A phenylalanine on a helix of the target, a bacterial response regulator, lay at the centre of the site addressed by this nanobody, with nonpolar residues beside it and acidic ones around the rim. All structures and outcomes here came from structure prediction rather than measurement, and real binding may differ.

Target sequence: MTPKKVLIIDDEVDLVETIRFPLELEGFRVLAAYNGEEGLSQARNEHPDLILLDLMLPKLDGYKVCRLLKFDERYKHIPIFMLTAKTQEKDKILGKETGADEYFTKPFDIDELIAKIKSNLSI

Starting nanobody: QLQLVESGGGLVQAGGSLRLSCTASGSTKYMGWFRQGPGKEREFVAVINVGSGSTYYVDSVKGRFTISRDNAKNTLYLQMNSLKSEDTAVYYCAAIPKEPGQYYLYWGKGTRVTVSS

Computed backbone of the complex, before any changes:
Amino acid sequence: MTPKKVLIIDDEVDLVETIRFPLELEGFRVLAAYNGEEGLSQARNEHPDLILLDLMLPKLDGYKVCRLLKFDERYKHIPIFMLTAKTQEKDKILGKETGADEYFTKPFDIDELIAKIKSNLSI
Amino acid sequence: QLQLVESGGGLVQAGGSLRLSCTASGSTKYMGWFRQGPGKEREFVAVINVGSGSTYYVDSVKGRFTISRDNAKNTLYLQMNSLKSEDTAVYYCAAIPKEPGQYYLYWGKGTRVTVSS
Repeated sequence: MTPKKVLIIDDEVDLVETIRFPLELEGFRVLAAYNGEEGLSQARNEHPDLILLDLMLPKLDGYKVCRLLKFDERYKHIPIFMLTAKTQEKDKILGKETGADEYFTKPFDIDELIAKIKSNLSI
Repeated sequence: QLQLVESGGGLVQAGGSLRLSCTASGSTKYMGWFRQGPGKEREFVAVINVGSGSTYYVDSVKGRFTISRDNAKNTLYLQMNSLKSEDTAVYYCAAIPKEPGQYYLYWGKGTRVTVSS
């Protein structure tokens, strides 16, 4: 059985490892990108089953990454969960305009995140 | 806030062994080890799910390092065998607490491991 792939796009290395840590234990394959350009490239080339996307990214911001993927027929099917430290209402409204599927405010409960990922992927 | 106290670091010759310990002040969901070598970024080493006992290791330590836990003592261990100079680092205990908190991952102060050739 091929494990589901999760791509994490976040420039905070410690946070990426905090998320990777439990995901790999739960049987996910985890890919990491540390800026928006790298993240967009991996999303297109590695075909992840789900993307965790930070809003505050160097080179190409998370809103633009989300828009570029969601408005492209080849990639719009990939669920995108936004991770944000910003105010929930402002970021939620902007994320809806770019097509994000879910939002988590930092800091978040890792078990809730994993549960939402599994629910979204019907596993 | 969850506190983690590491011990067991020291100086060891290549090919030798050390056992690191980490005692947690409270309940945890996940515990693990990270390390930071000279001039390098902190990197993942190993993790254990406290409930299920499942483990995962970075490729570079598979077969050489074993993570384990003593539930009665609330203590995490890292048995390090066949040590190489590349294993020289400050080793940090890390944990995700059982109760949701302000932070998802808590860190110990670290314990130094030096592997001499």

Numbering is sequential along each chain and follows no antibody scheme. The central residue, target Phe21, shared its helical surface with Thr18, Pro22 and Leu25, next to a stretch running from Pro107 to Asp111. Each variant was made from and compared with the reference, meaning the best design so far, initially the starting nanobody.

The first variant combined p.Asn49Ser in CDR2 with p.Gln102Ser and p.Tyr104Thr in CDR3, and was expected to be a weaker binder. Tyr104 had rested against target Leu15, Thr18, Pro107 and Phe108, while Asn49 only grazed target Leu25 and Gln102 had no consistent partner. The variant could not be placed reliably. Losing the ring was a plausible cause, but the substitutions were not separated.

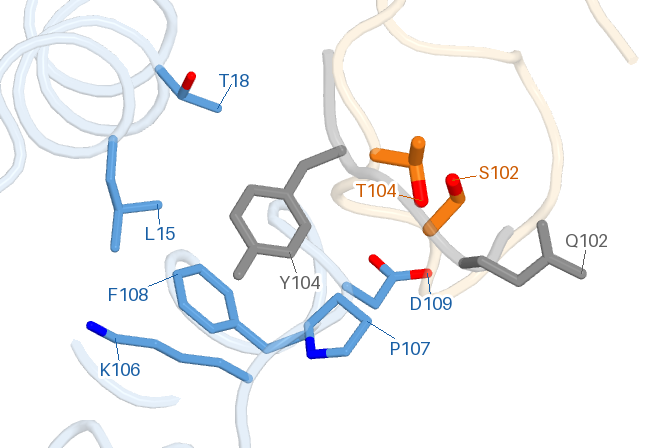
Substitutions p.Tyr104Thr and p.Gln102Ser are overlaid on the reference pose, with old side chains in gray, new ones in orange and target residues, including Leu15, Thr18 and Phe108, in blue. Dashes in these pictures mark polar contacts in a single prediction; the text counts only contacts that most of the models share.

In CDR1, p.Tyr30Leu gave a much weaker predicted binder. The tyrosine had covered target Phe21, Pro22 and Leu25, and with leucine no dependable pose emerged. Nonpolar character alone was apparently insufficient, perhaps because a branched side chain lacks the broad face of a ring.

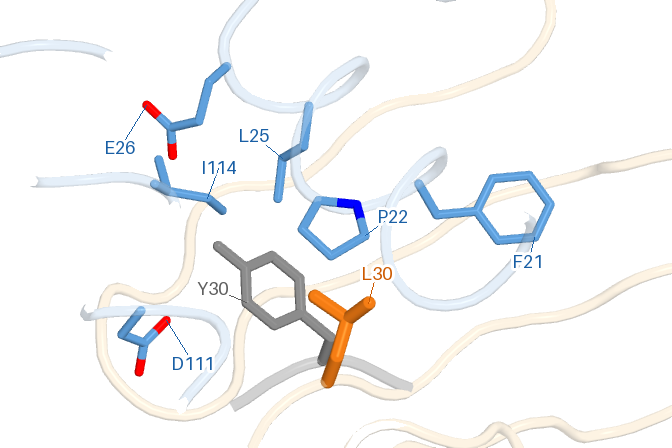
The p.Tyr30Leu substitution is shown beside target Phe21, Pro22 and Leu25.

Made alone in the starting nanobody, p.Tyr104Ile was expected to weaken binding. It removed the ring lying against target Leu15, Thr18, Pro107 and Phe108 and left the binder's position uncertain. In this version of CDR3, isoleucine probably could not cover the same patch.

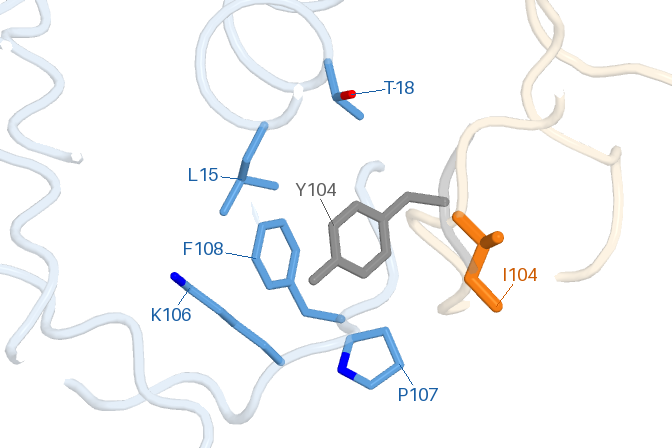
The p.Tyr104Ile variant is laid onto the reference pose near target Leu15, Thr18, Pro107 and Phe108.

A weaker binder was also predicted for p.Ser54Phe in CDR2. Serine had sat against target Leu25. Phenylalanine can pair well with leucine, but this variant had no trustworthy pose, suggesting too little room for the ring.

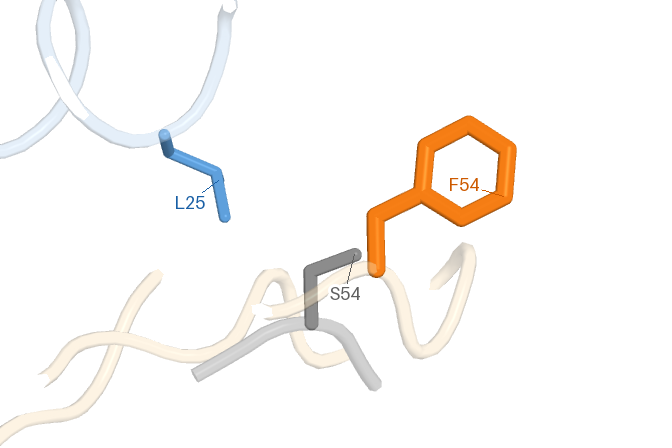
The p.Ser54Phe substitution is shown with target Leu25.

With p.Tyr30His, the nanobody was expected to be a weaker binder. Tyrosine's contacts with target Phe21, Pro22 and Leu25 gave way to an uncertain arrangement. Histidine is smaller and more polar, which may have suited this nonpolar patch poorly, although it cost less than leucine had.

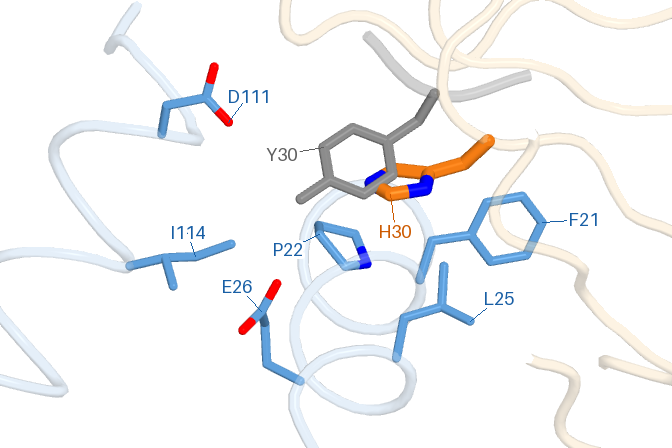
Target Phe21, Pro22 and Leu25 are drawn around p.Tyr30His.

Just after CDR2, p.Tyr56His left predicted binding about the same. Tyrosine had leaned on target Glu24, and histidine kept that contact while also reaching Leu25. The tyrosine thus seemed dispensable, but the starting nanobody remained the reference.

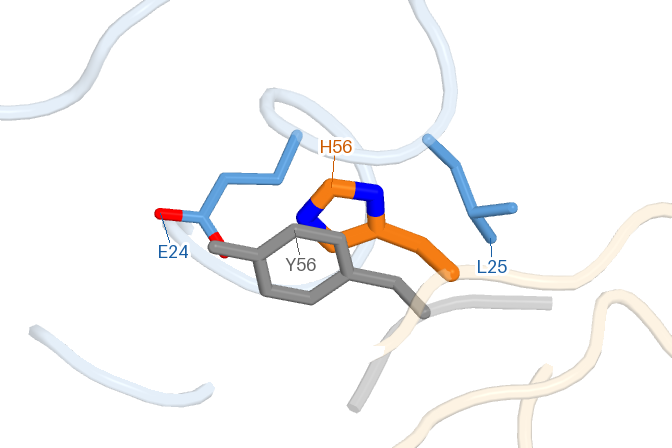
The p.Tyr56His substitution appears next to target Glu24 and Leu25.

Together, p.Lys29Arg, p.Tyr56Ala and p.Tyr103Phe were expected to make a stronger binder, and this variant became the reference. In CDR1, Lys29 had formed salt bridges with target Asp109 and Asp111, of which arginine kept the latter. Ala56 met target Glu24 and Leu25. In CDR3, Tyr103 had lacked a stable contact, whereas Phe103 settled against target Thr18, Pro22 and Ile110.

The surrounding interface shifted too. Binder Phe44 gained target Arg20 and Glu24, and binder Ala94 reached Phe21, while binder Ile96 left Pro22 and binder Tyr104 no longer packed against Leu15 and Thr18. Phe103 may have taken over as the loop's anchor, but the gain could not be assigned to any single substitution.

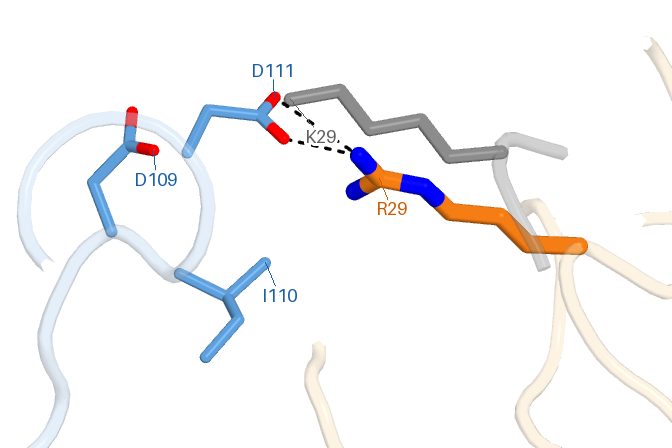
The p.Lys29Arg substitution is shown with target Asp109, Ile110 and Asp111.

On this new reference, p.Tyr30Trp produced a far weaker predicted binder. Tyrosine had been lying on target Pro22 and Leu25, and the tryptophan variant could not be positioned with confidence. The larger ring may have been hard to accommodate in the interface as it then stood.

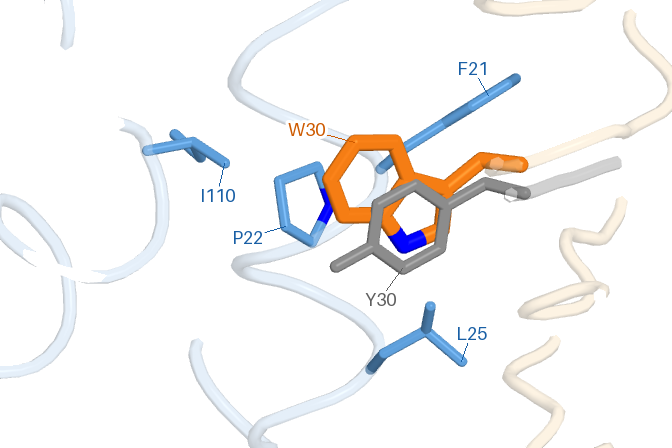
The p.Tyr30Trp substitution is drawn among target Phe21, Pro22, Leu25 and Ile110.

Weaker binding was expected from p.Phe103His. Where phenylalanine had pressed against target Thr18, Pro22 and Ile110, histidine only brushed Thr18, Pro107 and Phe108. Binder Tyr104 regained target Leu15 without making up the difference. A polar ring was probably a poor match for this largely hydrophobic spot.

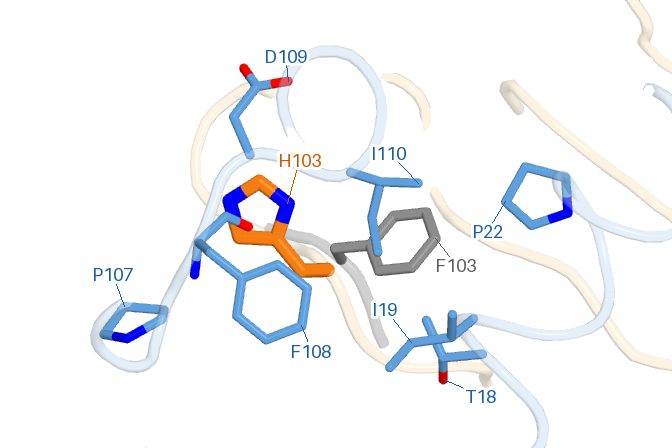
The p.Phe103His substitution is shown near target Thr18, Pro22, Phe108 and Ile110.

At the same position, p.Phe103Ile was expected to bind about as well as the reference. Isoleucine contacted target Leu15, Lys106, Pro107, Phe108 and Ile110 and made a backbone hydrogen bond to Thr18, while binder Tyr30 picked up target Phe21. An aliphatic side chain could apparently serve here through different contacts, but Phe103 was retained.

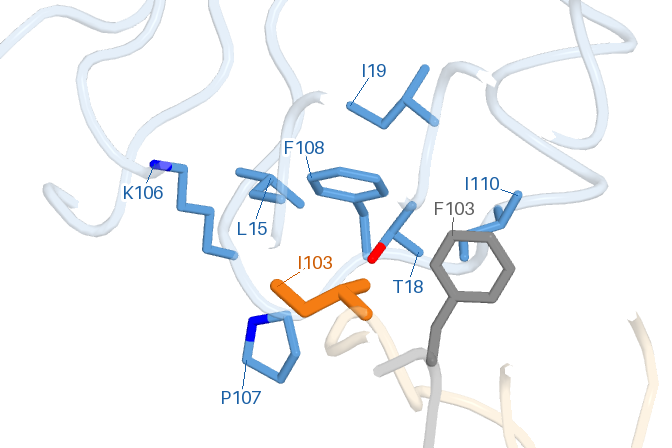
Target Leu15, Thr18, Pro107, Phe108 and Ile110 are drawn around p.Phe103Ile.

When p.Tyr104Ile was tried again, it yielded a stronger predicted binder and was carried forward. By now Tyr104 only skimmed target Asp14 and Thr18, and isoleucine just skimmed Thr18, so the contacts did not explain the gain. They did suggest why the earlier penalty had gone: the tyrosine no longer had substantial packing to lose.

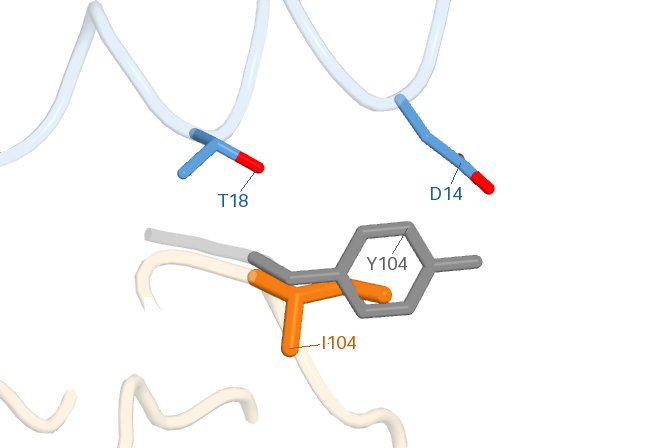
The p.Tyr104Ile substitution is shown with target Asp14 and Thr18.

Repeated on the Ile104 background, p.Tyr30Trp was expected to be a stronger binder and became the reference. Tyrosine had contacted target Phe21, Pro22 and Leu25, whereas tryptophan spanned Pro22, Leu25 and Ile110. A backbone hydrogen bond between binder Leu105 and target Thr18 was lost. Only position 104 distinguished this variant from the earlier tryptophan variant, so the benefit depended on that residue, possibly because isoleucine let CDR3 adjust to the larger ring.

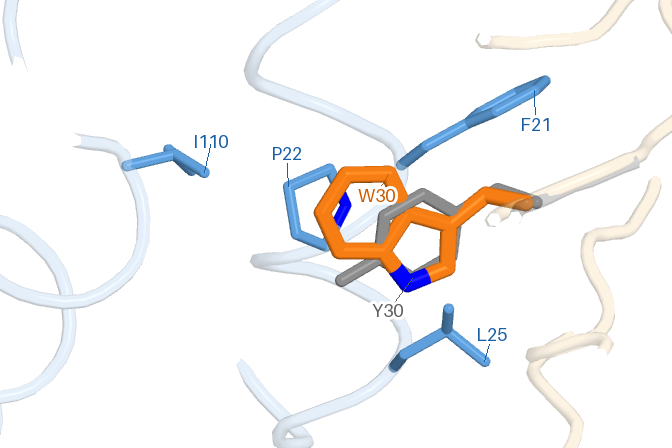
The p.Tyr30Trp substitution appears beside target Phe21, Pro22, Leu25 and Ile110.

A much weaker binder was predicted for p.Ala56Phe. Alanine had fitted against target Glu24 and Leu25, and phenylalanine left no reliable pose. Since the starting nanobody had accepted tyrosine or histidine here, any crowding presumably arose from the way the later interface was seated.

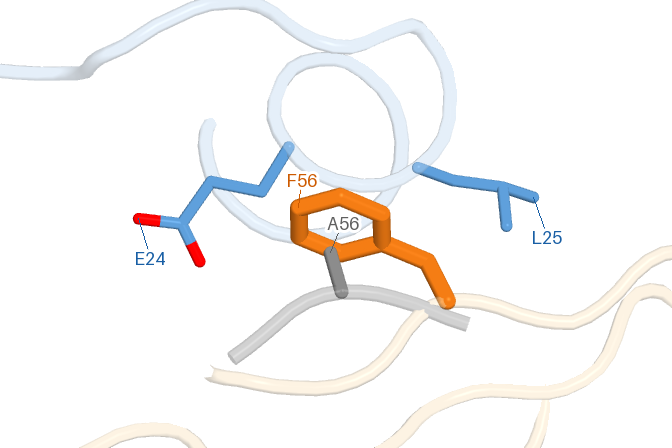
The p.Ala56Phe substitution is shown facing target Glu24 and Leu25.

The p.Arg29Tyr variant was likewise expected to bind far more weakly. It gave up the salt bridge to target Asp111, and its placement became uncertain. Both lysine and arginine had paired with this acidic edge, pointing to positive charge as the useful property.

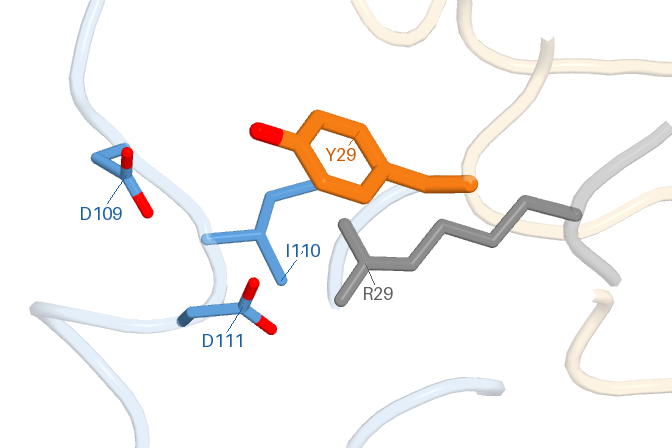
Target Asp109, Ile110 and Asp111 are drawn beside p.Arg29Tyr.

Combining p.Gly32Met, just after CDR1, with p.Ile96Ser and p.Leu105Tyr in CDR3 made a far weaker predicted binder. Gly32 had lightly touched target Phe21, Ile96 had lain against Thr18 and Phe21, and Leu105 against Glu17, Thr18 and Phe21. No credible pose remained. Added bulk and lost nonpolar surface could each have disturbed the fit around Phe21, and their shares were unresolved.

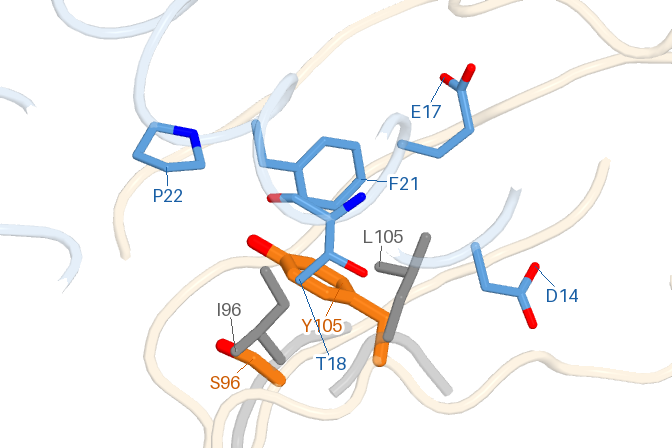
Substitutions p.Leu105Tyr and p.Ile96Ser are overlaid on the reference pose near target Glu17, Thr18 and Phe21.

Although p.Phe103Tyr added only a hydroxyl, it was expected to give a much weaker binder. Phenylalanine had nestled among target Thr18, Ile19, Pro22, Phe108 and Ile110. Tyrosine instead lay against Asp109 and Ile110 and hydrogen bonded to Asp109, probably because its hydroxyl was costly to bury. Binder Trp30 lost target Ile110 and binder Leu105 lost Thr18, and a new hydrogen bond from binder Trp107 to target Asp14 did not compensate.

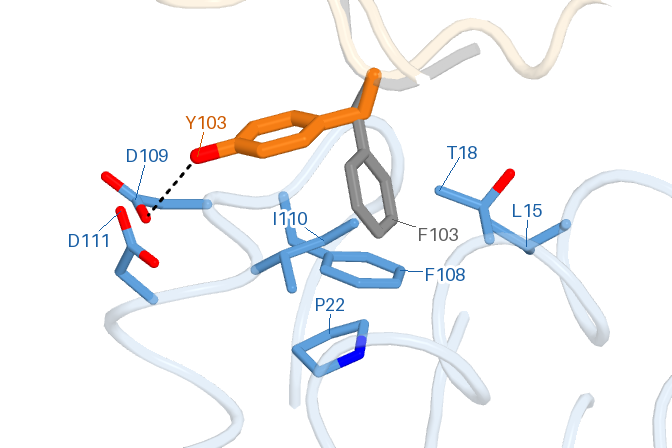
The p.Phe103Tyr substitution is shown among target Thr18, Pro22, Phe108, Asp109 and Ile110.

Predicted binding fell sharply with p.Ala56Val. Alanine's contacts with target Glu24 and Leu25 were replaced by an ill-defined pose. Taken with the phenylalanine result, this suggested that the reference had little spare room here, even for a small branched side chain.

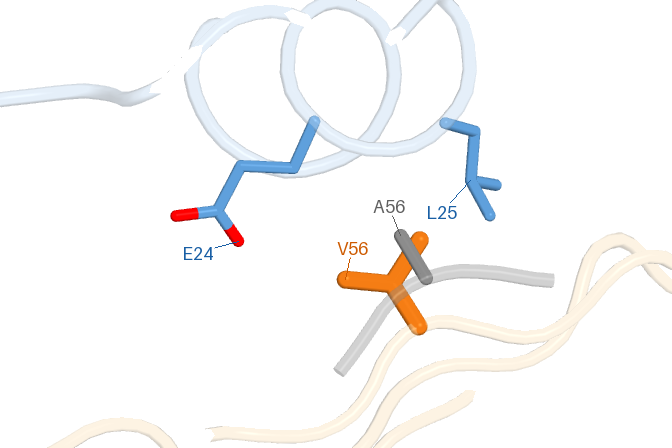
The p.Ala56Val substitution is drawn with target Glu24 and Leu25.

The p.Ile96Leu variant was expected to be a far weaker binder. Isoleucine had packed against target Thr18 and Phe21, whereas leucine kept only a glancing contact with Thr18, though binder Leu105 regained its backbone hydrogen bond to that residue. As the side chains are isomers, the position of the branch probably mattered more than size.

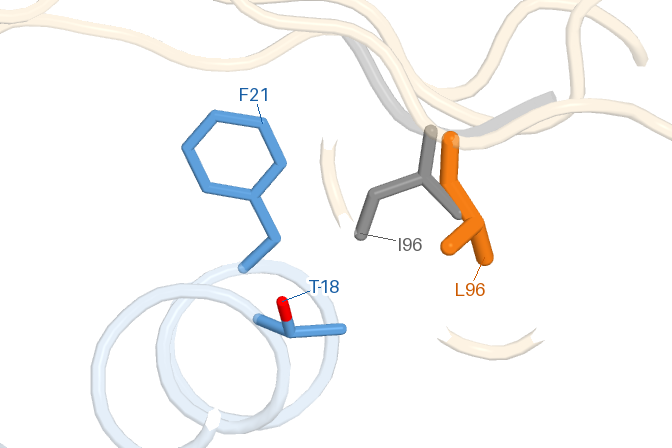
The p.Ile96Leu substitution appears beside target Thr18 and Phe21.

The best design overall carried p.Lys29Arg, p.Tyr30Trp, p.Tyr56Ala, p.Tyr103Phe and p.Tyr104Ile. It was expected to be a much stronger binder than the starting nanobody, and its interface was predicted with confidence.

Final nanobody: QLQLVESGGGLVQAGGSLRLSCTASGSTRWMGWFRQGPGKEREFVAVINVGSGSTAYVDSVKGRFTISRDNAKNTLYLQMNSLKSEDTAVYYCAAIPKEPGQFILYWGKGTRVTVSS

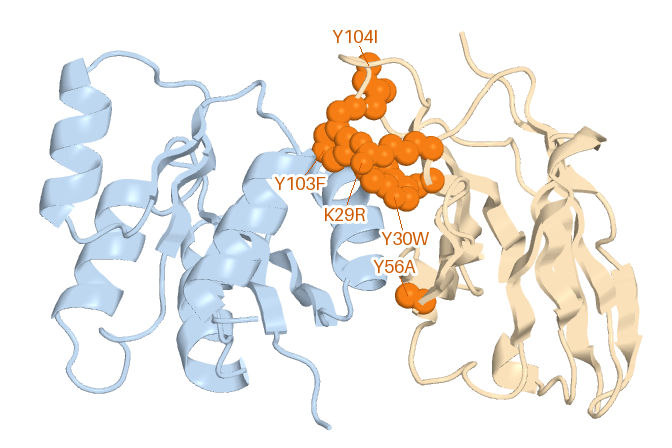
The whole final complex is shown with the target in pale blue, the binder in pale orange and the side chains that differ from the start as orange spheres.

Overall, the predictions favored a closely fitted nonpolar surface around target Phe21, supplied by binder Phe34, Phe44, Val47, Ala94, Ile96 and Leu105. They favored a hydrophobic side chain at binder position 103, between target Thr18 and Ile110: phenylalanine, or isoleucine in the background where it was tried. Binder position 30 did best with a large aromatic ring over target Pro22 and Leu25, with tryptophan preferred only once Ile104 was present. A positive charge at binder position 29, facing target Asp111, and alanine at 56, against target Glu24 and Leu25, completed the pattern. The binder changes to avoid were polar rings at 103, leucine at 30 or 96, histidine at 30, loss of the charge at 29, and added bulk at 54 or, in the final interface, at 56. Because substitutions at 30 and 104 reversed their effects between backgrounds, the predictions also favored retesting a rejected substitution after the interface had shifted.